Design review of a nanobody against an ASCH domain-containing protein

Target, an ASCH domain-containing protein from the unclassified Parcubacteria group, possibly a single domain of it: MEKPNHHEHPELWFRPSPAMPLSVLLSLIESEHMTVTPRLGKRDATHPKGYQPGTVATIRLFDEDWKERLSKRVRITGITSKPLRAFADEPSLQEELSFFEGRPITPDETVSFVEFSYLNREDV

Starting binder, a 120-residue nanobody: QVQLQESGGGLVQAGGSLRLSCAASGSISDIILQGWYRQAPGKEREQVAGIYSGDRTLYADSVKGRFTISRDNDTVYLQMNSLKPEDTAVYYCAAVRRDYEERLRPRPYWGQGTQVTVSS

Modelled complex:
């Protein structure tokens, strides 16, 4: 059985964290107000889980038990990468990244902000 | 930073009404969502009602028709009618602000919580 790879069927997974609880994630994604997400690493098309602006991806929100609570289709609109030190005045970013990676994130590590917009049937 | 001050919780008999208030101050020009969440002991925090930019409102199915969210300037209200014992929880006001630097990520701020107890 052939499995699709990320670049054929790109996905953005969301899970709750102390800084962004499930209830708020549900509110933001359902209302389509979540339009950017930070990810560790340089997330261009050369990364195994990278993105290319202009492509369609699927947002998937999972709860703490890995049950999918919703999904939506989006278009990737941009990717901006900077070292974590560029966000020293936002300590919740480091905390959230460390939570998902299970380790401290150092100031020199690259964070990518993946931007997206929500699709309707007419855009697809 | 956003500061939220909640008021209006308390004890009420089933069938009664309460009105919660949440005053927002600080860096409030970039708020995209204000709303009410609740958490009963041993349960996950859940959205009760929200009011978004452009004044669109959303309600949890369990409170639709009984609760009304409204906004007047920087204060958000939750009118709670026909209260049931199942509505017993700590109610939290929330505001979600968009940072306009290169970090356009939404960022939630919370009030301290106010207890609502509905006796049968």
């Amino acid at each position: 059985m052939e499995k699709p790879n990320h670049h054929e069927h790109p996905e953005l997974w969301f899970r709750p964290s102390p800084a962004m609880p499930l209830s708020v994630l549900l509110s933001l994604i359902e209302s389509e107000h979540m339009t950017v997400t930070p990810r560790l690493g340089k997330r261009d098309a050369t990364h195994p889980k990278g993105y290319q602006p202009g492509t369609v991806a699927t947002i998937r929100l999972f709860d703490e038990d890995w049950k999918e609570r919703l999904s939506k289709r989006v278009r990737i609109t941009g990717i901006t990468s900077k070292p974590l030190r560029a966000f020293a005045d936002e300590p919740s970013l480091q905390e959230e990244l460390s939570f998902f990676e299970g380790r401290p994130i150092t100031p020199d590590e690259t964070v990518s902000f993946v931007e997206f917009s929500y699709l309707n049937r007419e855009d697809v | 930073q956003v500061q939220l001050q909640e008021s209006g919780g308390g004890l009420v008999q089933a069938g009664g009404s309460l009105r919660l208030s949440c005053a927002a101050s600080g860096s409030i020009s970039d708020i995209i969502l204000q709303g009410w969440y609740r958490q009963a002991p041993g349960k996950e925090r859940e959205q009760v009602a929200g009011i978004y930019s452009g004044d669109r409102t959303l309600y949890a199915d369990s409170v639709k028709g009984r609760f009304t969210i409204s906004r007047d300037n920087d204060t958000v209200y939750l009118q709670m009618n026909s209260l049931k014992p199942e509505d017993t929880a700590v109610y939290y006001c929330a505001a979600v602000r968009r940072d306009y630097e290169e970090r356009l990520r939404p960022r939630p701020y919370w009030g301290q919580g106010t207890q609502v107890t509905v006796s049968s």

Residues are numbered sequentially along each chain, not by an antibody scheme. All structures and effects on binding described here come from computation, not from experiment.

On one side of the site, a target helix presents Ser23, Val24, Ser27, Leu28 and Ser31, flanked by loop residues Met20, His33 and Met34. The binder covers this surface with framework residues Tyr37, Gln47 and Trp110, CDR1 Ile32, CDR2 Tyr52 and Arg56, and CDR3 Val96, Pro106 and Pro108. The other side mixes nonpolar target residues, such as Val36, Pro38 and Phe113, with acidic ones. Here binder Arg105 forms salt bridges with target Glu90 and Glu96, while binder Asp99 and Glu101 lie near target Glu90 and Asp89, respectively. Each trial is built on and compared with the baseline, meaning the best design so far.

Trial 1, p.Leu104Val + p.Arg107Asn in CDR3, is predicted to weaken binding. In the baseline, binder Leu104 grazes target Val36, and binder Arg107 just reaches target Ser92. The variant cannot be placed reliably on the target, which such marginal contacts do not explain. Neither edit is kept.

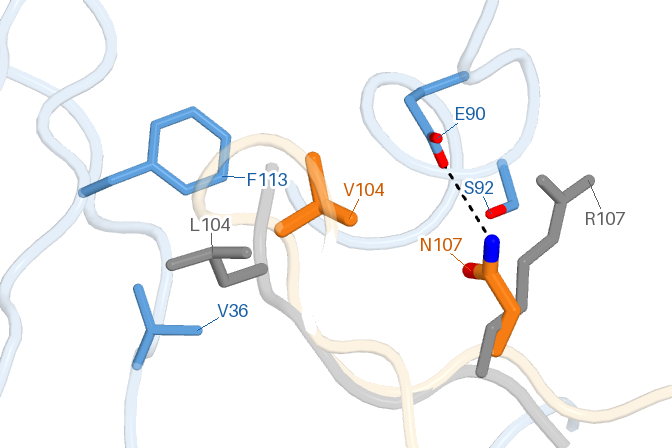
The p.Leu104Val + p.Arg107Asn edits, with old side chains in gray, new ones in orange, and target Val36, Glu90, Ser92 and Phe113 in blue. Throughout, dashed lines are the polar contacts of just the one model drawn; a bond that most other predictions lack is treated as absent in the text.

Trial 2 makes p.Leu33Glu + p.Arg103Gly, and the variant is predicted to bind more weakly. Binder Leu33 in CDR1 lightly touches target Ser27 and Leu28, while Arg103 in CDR3 brushes target Phe113. No dependable complex emerges after the edits. A carboxylate beside a leucine may be costly to desolvate, and glycine may loosen the loop, but the effects cannot be separated. The baseline stands.

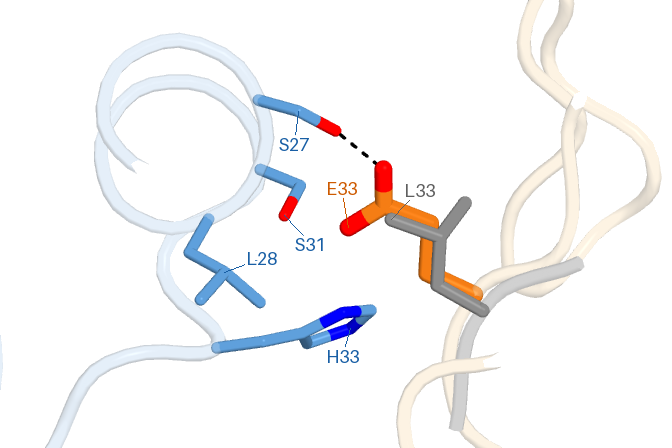
The p.Leu33Glu edit beside target Ser27, Leu28, Ser31 and His33.

In trial 3, p.Tyr52Leu + p.Arg103Tyr is predicted to diminish binding. Binder Tyr52 rests against target Ser31 and His33, and leucine lacks its flat ring, while the tyrosine at binder position 103 removes a positive charge. Either could matter, but the variant's position is too uncertain to tell, and both are dropped.

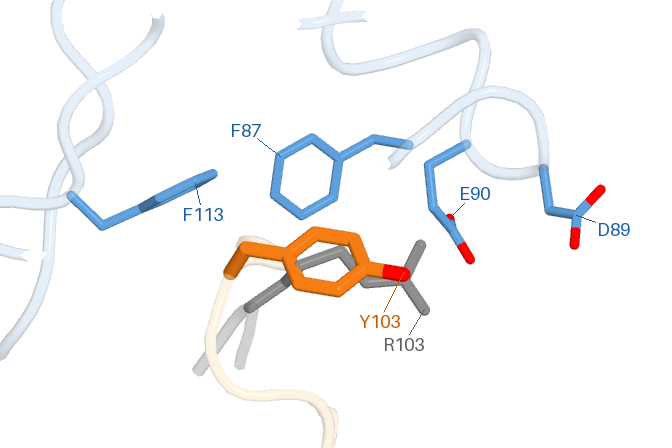
The p.Arg103Tyr edit with target Phe87, Asp89, Glu90 and Phe113.

Trial 4, p.Gly54Asp in CDR2, is predicted to weaken binding and is not retained. Binder Gly54 has no consistent partner on the target, and the variant has no trustworthy bound model, so contacts offer no explanation. The loop may need the backbone freedom of glycine.

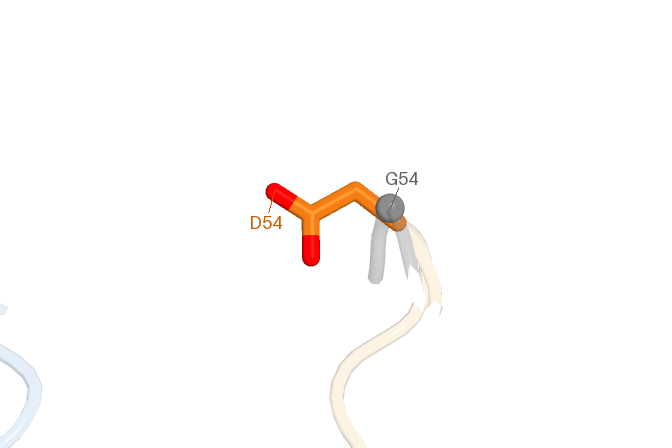
The p.Gly54Asp edit, with the variant laid onto the earlier design's pose and no target residue near enough to draw.

With p.Leu33Phe, trial 5 is predicted to bind more weakly. The original leucine only skims target Ser27 and Leu28, yet a larger hydrophobic group leaves the binder without a clear placement. There may be too little room for a rigid ring against the helix. The starting design remains the baseline.

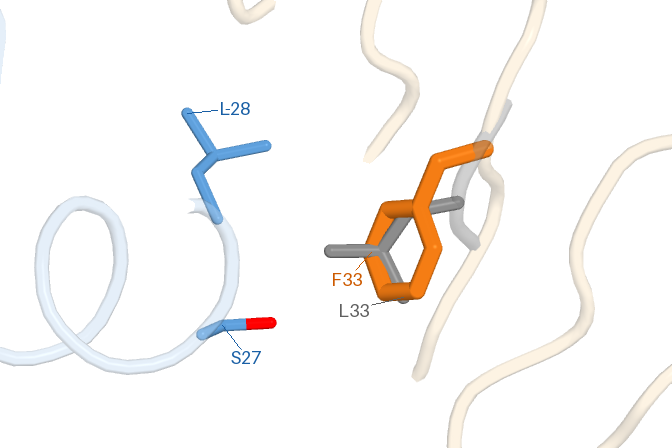
The p.Leu33Phe edit next to target Ser27 and Leu28.

Trial 6, p.Glu102Leu + p.Arg107Ile in CDR3, is predicted to boost binding. Binder Glu102 has no stable contact, whereas Leu102 just reaches target Phe87 and Asp89. Binder position 107 trades a light touch on target Ser92 for one on Glu90. In CDR2, Ser53 gains a hydrogen bond to target His33, and Arg56 settles against target Ser31. Removing an acid near an acidic surface plausibly helps, although neither edit is tested alone. Both enter the baseline.

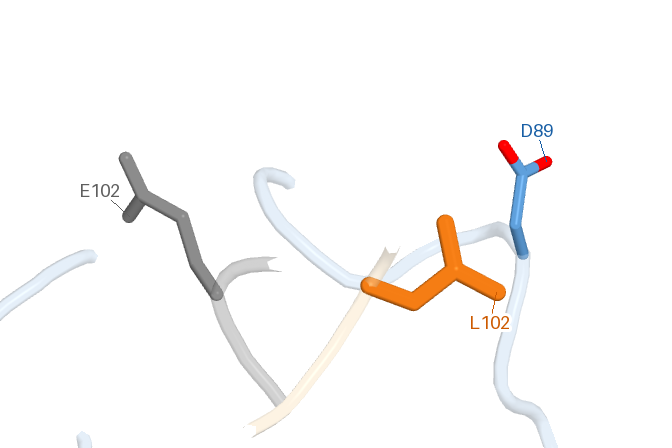
The p.Glu102Leu edit near target Asp89, with the old binder laid onto the new pose.

In trial 7, p.Ile32Thr is predicted to diminish binding sharply. Binder Ile32 makes only light contact with target Leu28 and His33 in this baseline, but the threonine variant yields no reliable complex. A smaller, more polar side chain probably covers the target leucine less well, or alters the shape of CDR1. Isoleucine stays.

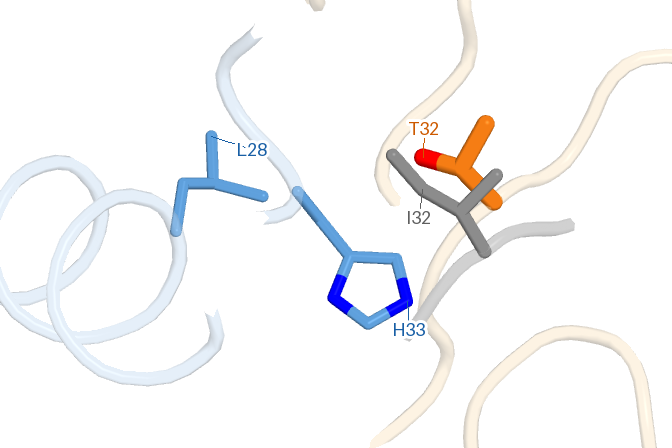
The p.Ile32Thr edit with target Leu28 and His33.

Trial 8, p.Ser53Leu + p.Arg103Lys, is predicted to leave binding essentially unchanged. Binder Leu53 gives up the serine's hydrogen bond to target His33 for a glancing contact. Binder Lys103, replacing an arginine with no steady partner here, hydrogen bonds to target Thr80 and lies against target Glu115 in a salt bridge. The gain and loss may cancel, and the baseline is kept.

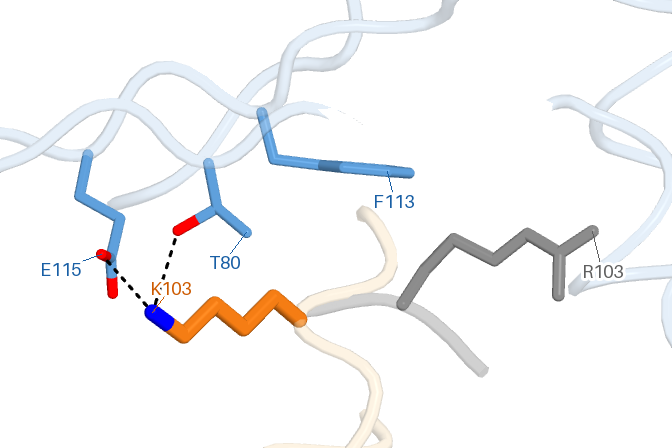
The p.Arg103Lys edit among target Thr80, Phe113 and Glu115, with the old binder laid onto the new pose.

Trial 9 introduces p.Leu33Tyr + p.Arg103Leu and is predicted to bind far more weakly. Binder Leu33 sits lightly against target Ser27 and Leu28, binder Arg103 has no lasting contact, and the variant's contacts cannot be established. The result agrees with trial 5 in suggesting that a ring fits poorly at binder position 33, though the lost charge may contribute. Both edits are discarded.

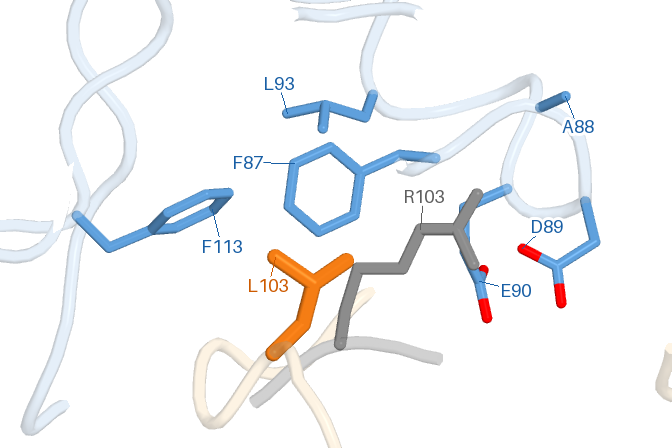
The p.Arg103Leu edit with target Phe87, Asp89, Glu90, Leu93 and Phe113.

In trial 10, p.Val96Thr + p.Arg105Lys is predicted to weaken binding greatly. Binder Val96 lies against target Leu28. Binder Arg105 rests on target Pro38, hydrogen bonds to target Ser92 and pairs with target Glu96. The edits look conservative, yet no credible bound arrangement remains. Threonine puts a hydroxyl into a nonpolar contact, and lysine lacks arginine's hydrogen-bonding geometry. Either could be responsible, and neither is kept.

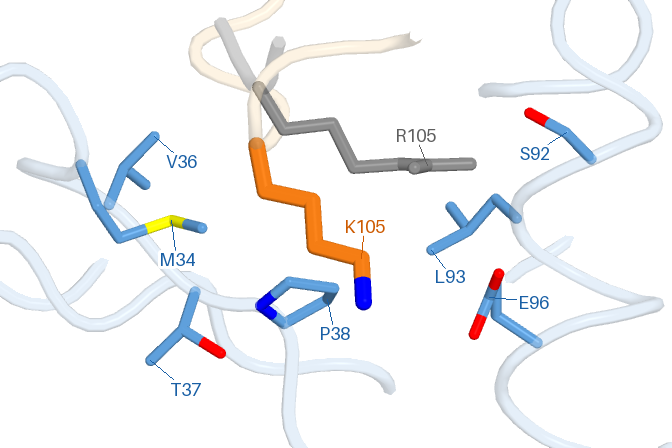
The p.Arg105Lys edit with target Val36, Pro38, Ser92, Leu93 and Glu96.

Trial 11, p.Ile32Arg + p.Arg105Val, is predicted to diminish binding severely. One edit brings a long, charged side chain beside target Leu28 and His33. The other removes the group that bonds to target Ser92 and Glu96. The variant cannot be positioned with confidence. Trial 7 makes binder position 32 a reasonable suspect, without clearing position 105. The baseline holds.

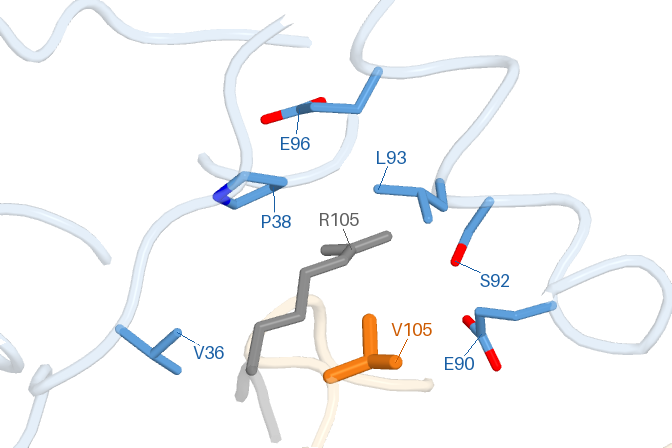
The p.Arg105Val edit with target Pro38, Glu90, Ser92 and Glu96.

Trial 12 makes p.Pro108Leu, late in CDR3, and is predicted to strengthen binding. The proline contacts target Met20 and Val24, while the leucine lies against target Met20 and Pro21. Elsewhere, binder Leu102 closes onto target Phe87 and Phe113, and binder Arg103 also meets that Phe113. Hydrogen bonds from binder Tyr37 to target Ser27 and from binder Ser53 to target His33 disappear, as does a salt bridge between binder Glu44 and target Arg69. Leucine's reach and freer backbone may let CDR3 seat well enough on nonpolar surface to outweigh these losses. The edit joins the baseline.

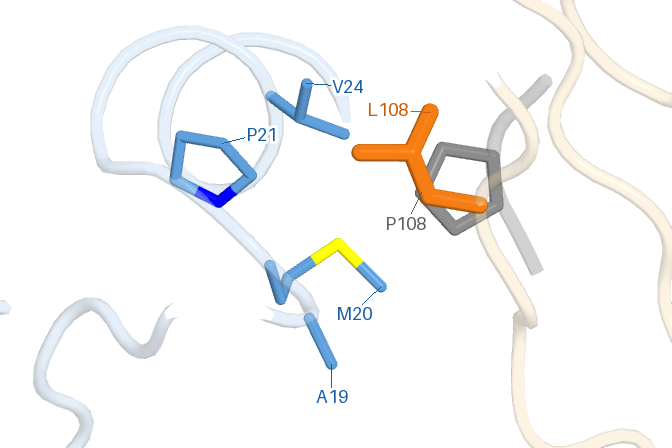
The p.Pro108Leu edit beside target Ala19, Met20, Pro21 and Val24.

With p.Tyr52Ser + p.Val96Gly, trial 13 is predicted to bind much more weakly. Binder Tyr52 leans on target Ser31, and binder Val96 on target Leu28. Shortening both probably strips away support along the helix, although the variant gives no dependable model to confirm it. The edits are set aside.

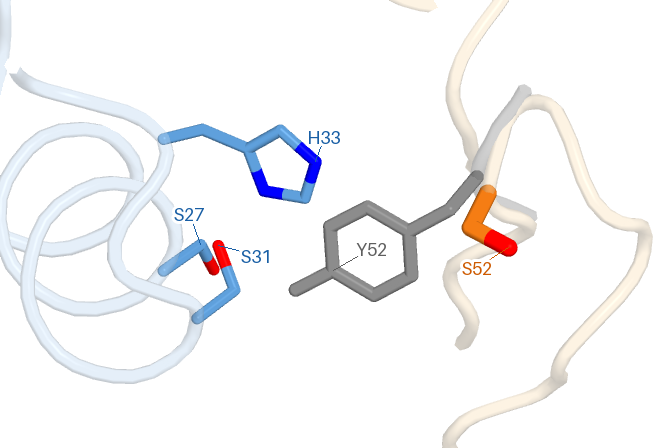
The p.Tyr52Ser edit near target Ser27, Ser31 and His33, with the variant laid onto the earlier design's pose.

In trial 14, p.Tyr52Phe + p.Asp99Asn is predicted to boost binding. Binder Phe52 keeps the tyrosine's contact with target Ser31 and also lies against target Ser27 and His33. Binder Asp99 sits near the like charge of target Glu90, whereas Asn99 hydrogen bonds to it. Binder Arg105 loses contact with target Leu93. Both edits roughly preserve shape, and either a better-seated ring or relief of repulsion could account for the gain. The pair is carried forward.

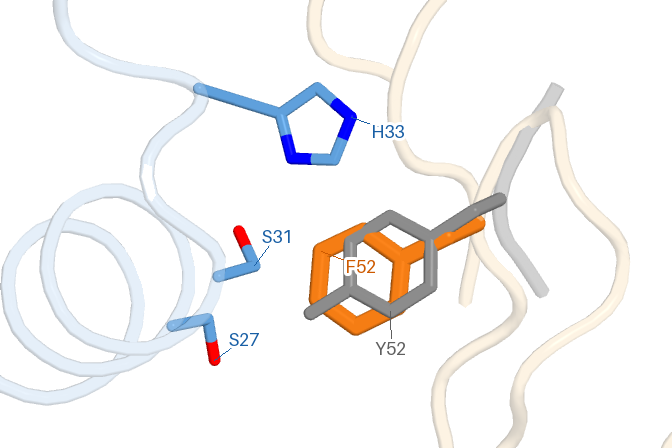
The p.Tyr52Phe edit with target Ser27, Ser31 and His33.

Trial 15, p.Ile32Leu + p.Arg103Lys, is predicted to weaken binding. Binder Leu32 still meets target His33 but loses the isoleucine's contact with target Leu28. Binder Arg103 by now rests on target Phe113 and forms a salt bridge with target Glu115, and lysine preserves both while adding packing against that glutamate. The altered branching at binder position 32 therefore seems the likelier cause. The baseline is unchanged.

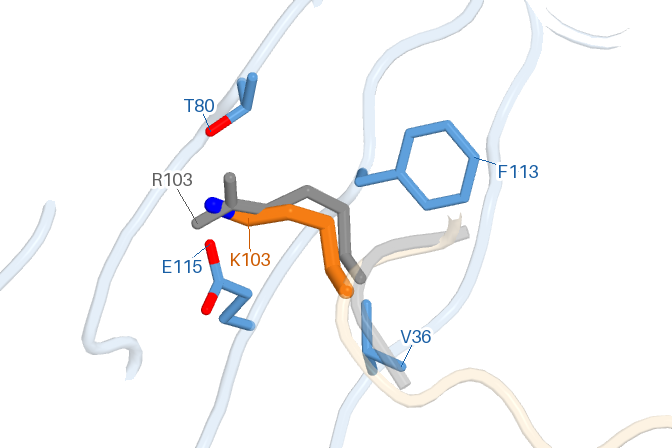
The p.Arg103Lys edit with target Val36, Thr80, Phe113 and Glu115.

Trial 16 carries p.Leu104Gly + p.Arg105Ser and is predicted to bind more tightly. Binder position 104 grazes target Val36 before and after. Binder Ser105 gives up the arginine's salt bridge with target Glu96 and its firm contact with target Pro38, and only brushes target Val36, Pro38 and Phe113. These local changes do not explain a gain. However, binder Pro106 now lies against target Met20, and binder Arg56 against target Ser31, so a slimmer, more flexible loop may let other residues settle. Both edits pass into the baseline.

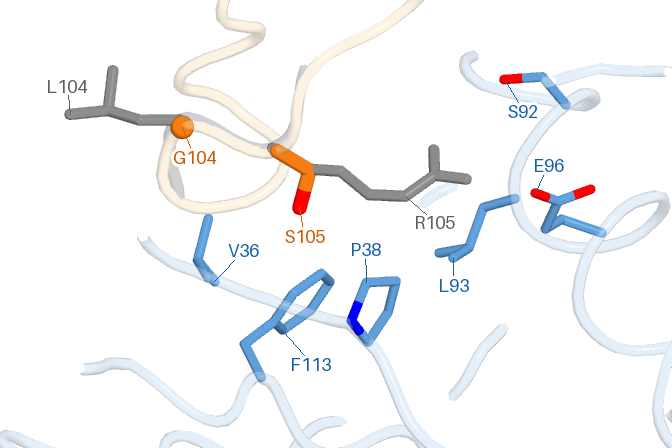
The p.Leu104Gly + p.Arg105Ser edits with target Val36, Pro38, Glu96 and Phe113.

In trial 17, p.Leu102Asn + p.Ile107Val is predicted to diminish binding. Binder Leu102 fits against target Phe87, Glu90 and Phe113. Asparagine still meets both rings and hydrogen bonds to the glutamate. Binder Val107 contacts target Glu90 where isoleucine skims target Ser92, and binder Ser105 moves against target Phe113. Despite these additions, burying an amide beside aromatic rings may cost more than its hydrogen bond returns, though the valine's share is unknown. Neither edit is retained.

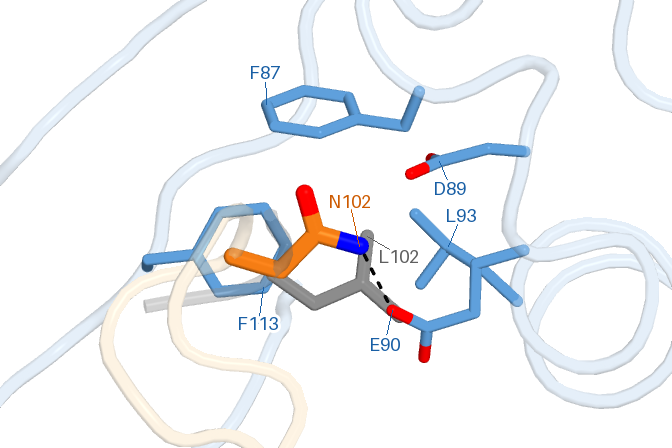
The p.Leu102Asn edit among target Phe87, Asp89, Glu90, Leu93 and Phe113.

Trial 18, p.Glu101Met + p.Ser105Met, is predicted to make no appreciable difference to binding. Binder position 101 stays in faint contact with target Phe87 and Glu90, and binder Met105 rests on target Pro38. Meanwhile, binder Gln47 loses its hydrogen bond to target Ser27, and binder Arg56 and Arg103 lose their packing against target Ser31 and Thr80, respectively. These changes may offset each other, and the baseline stays.

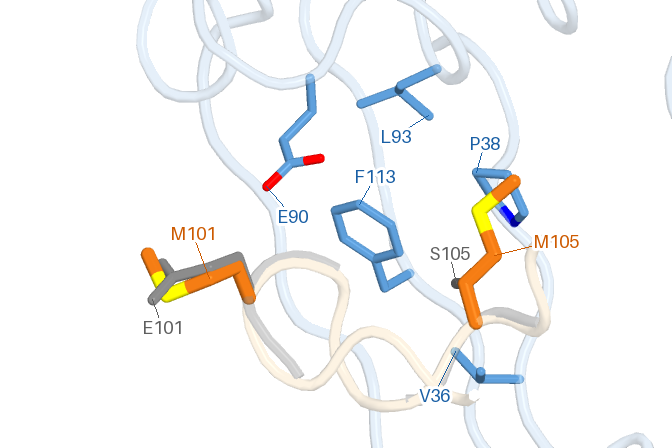
The p.Glu101Met + p.Ser105Met edits with target Val36, Pro38, Glu90, Leu93 and Phe113.

The best design overall is that of trial 16, which differs from the start by p.Tyr52Phe + p.Asp99Asn + p.Glu102Leu + p.Leu104Gly + p.Arg105Ser + p.Arg107Ile + p.Pro108Leu. It is predicted to bind far more tightly than the starting nanobody, and its interface is modelled with confidence.

Its sequence: QVQLQESGGGLVQAGGSLRLSCAASGSISDIILQGWYRQAPGKEREQVAGIFSGDRTLYADSVKGRFTISRDNDTVYLQMNSLKPEDTAVYYCAAVRRNYELRGSPILYWGQGTQVTVSS

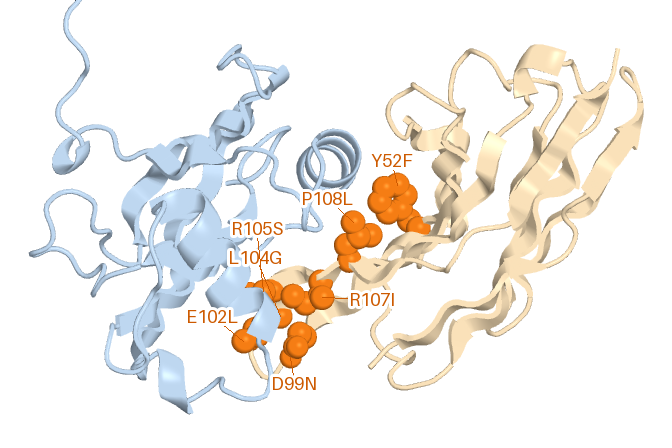
The whole final complex, with the target in pale blue, the binder in pale orange, and side chains that differ from the start as orange spheres.

The predictions favor a binder that covers the target helix and its flanking loops with well-fitted nonpolar side chains. Binder Ile32, Val96 and Pro106 converge on target Leu28, and binder Leu108, the only improving edit tested alone, spans target Met20, Pro21 and Val24. An aromatic ring at binder position 52 lies over target Ser27, Ser31 and His33. Around this core, binder Tyr37 hydrogen bonds to target Ser23, binder Gln47 to target Ser27, and binder Arg98 to target Thr35 and the His33 backbone.

On the other side of the site, the predictions favor leucine at binder position 102 against target Phe87 and Phe113, a neutral hydrogen-bonding residue at binder position 99 facing target Glu90, and a long, positive side chain at binder position 103 for target Glu115. Glycine and serine are favored as a pair at binder positions 104 and 105, although methionine also appears tolerated at 105 and the salt bridge to target Glu96 is dispensable. These preferences rest on combined edits and are less certain individually.

The predictions argue against replacing binder Ile32 even with similar residues, putting rings or an acid at binder position 33, introducing aspartate at 54, losing the ring at 52, or making 96 or 102 smaller or more polar. In these models, an added polar bond is no assurance of tighter binding, and nonpolar fit is the first thing to preserve.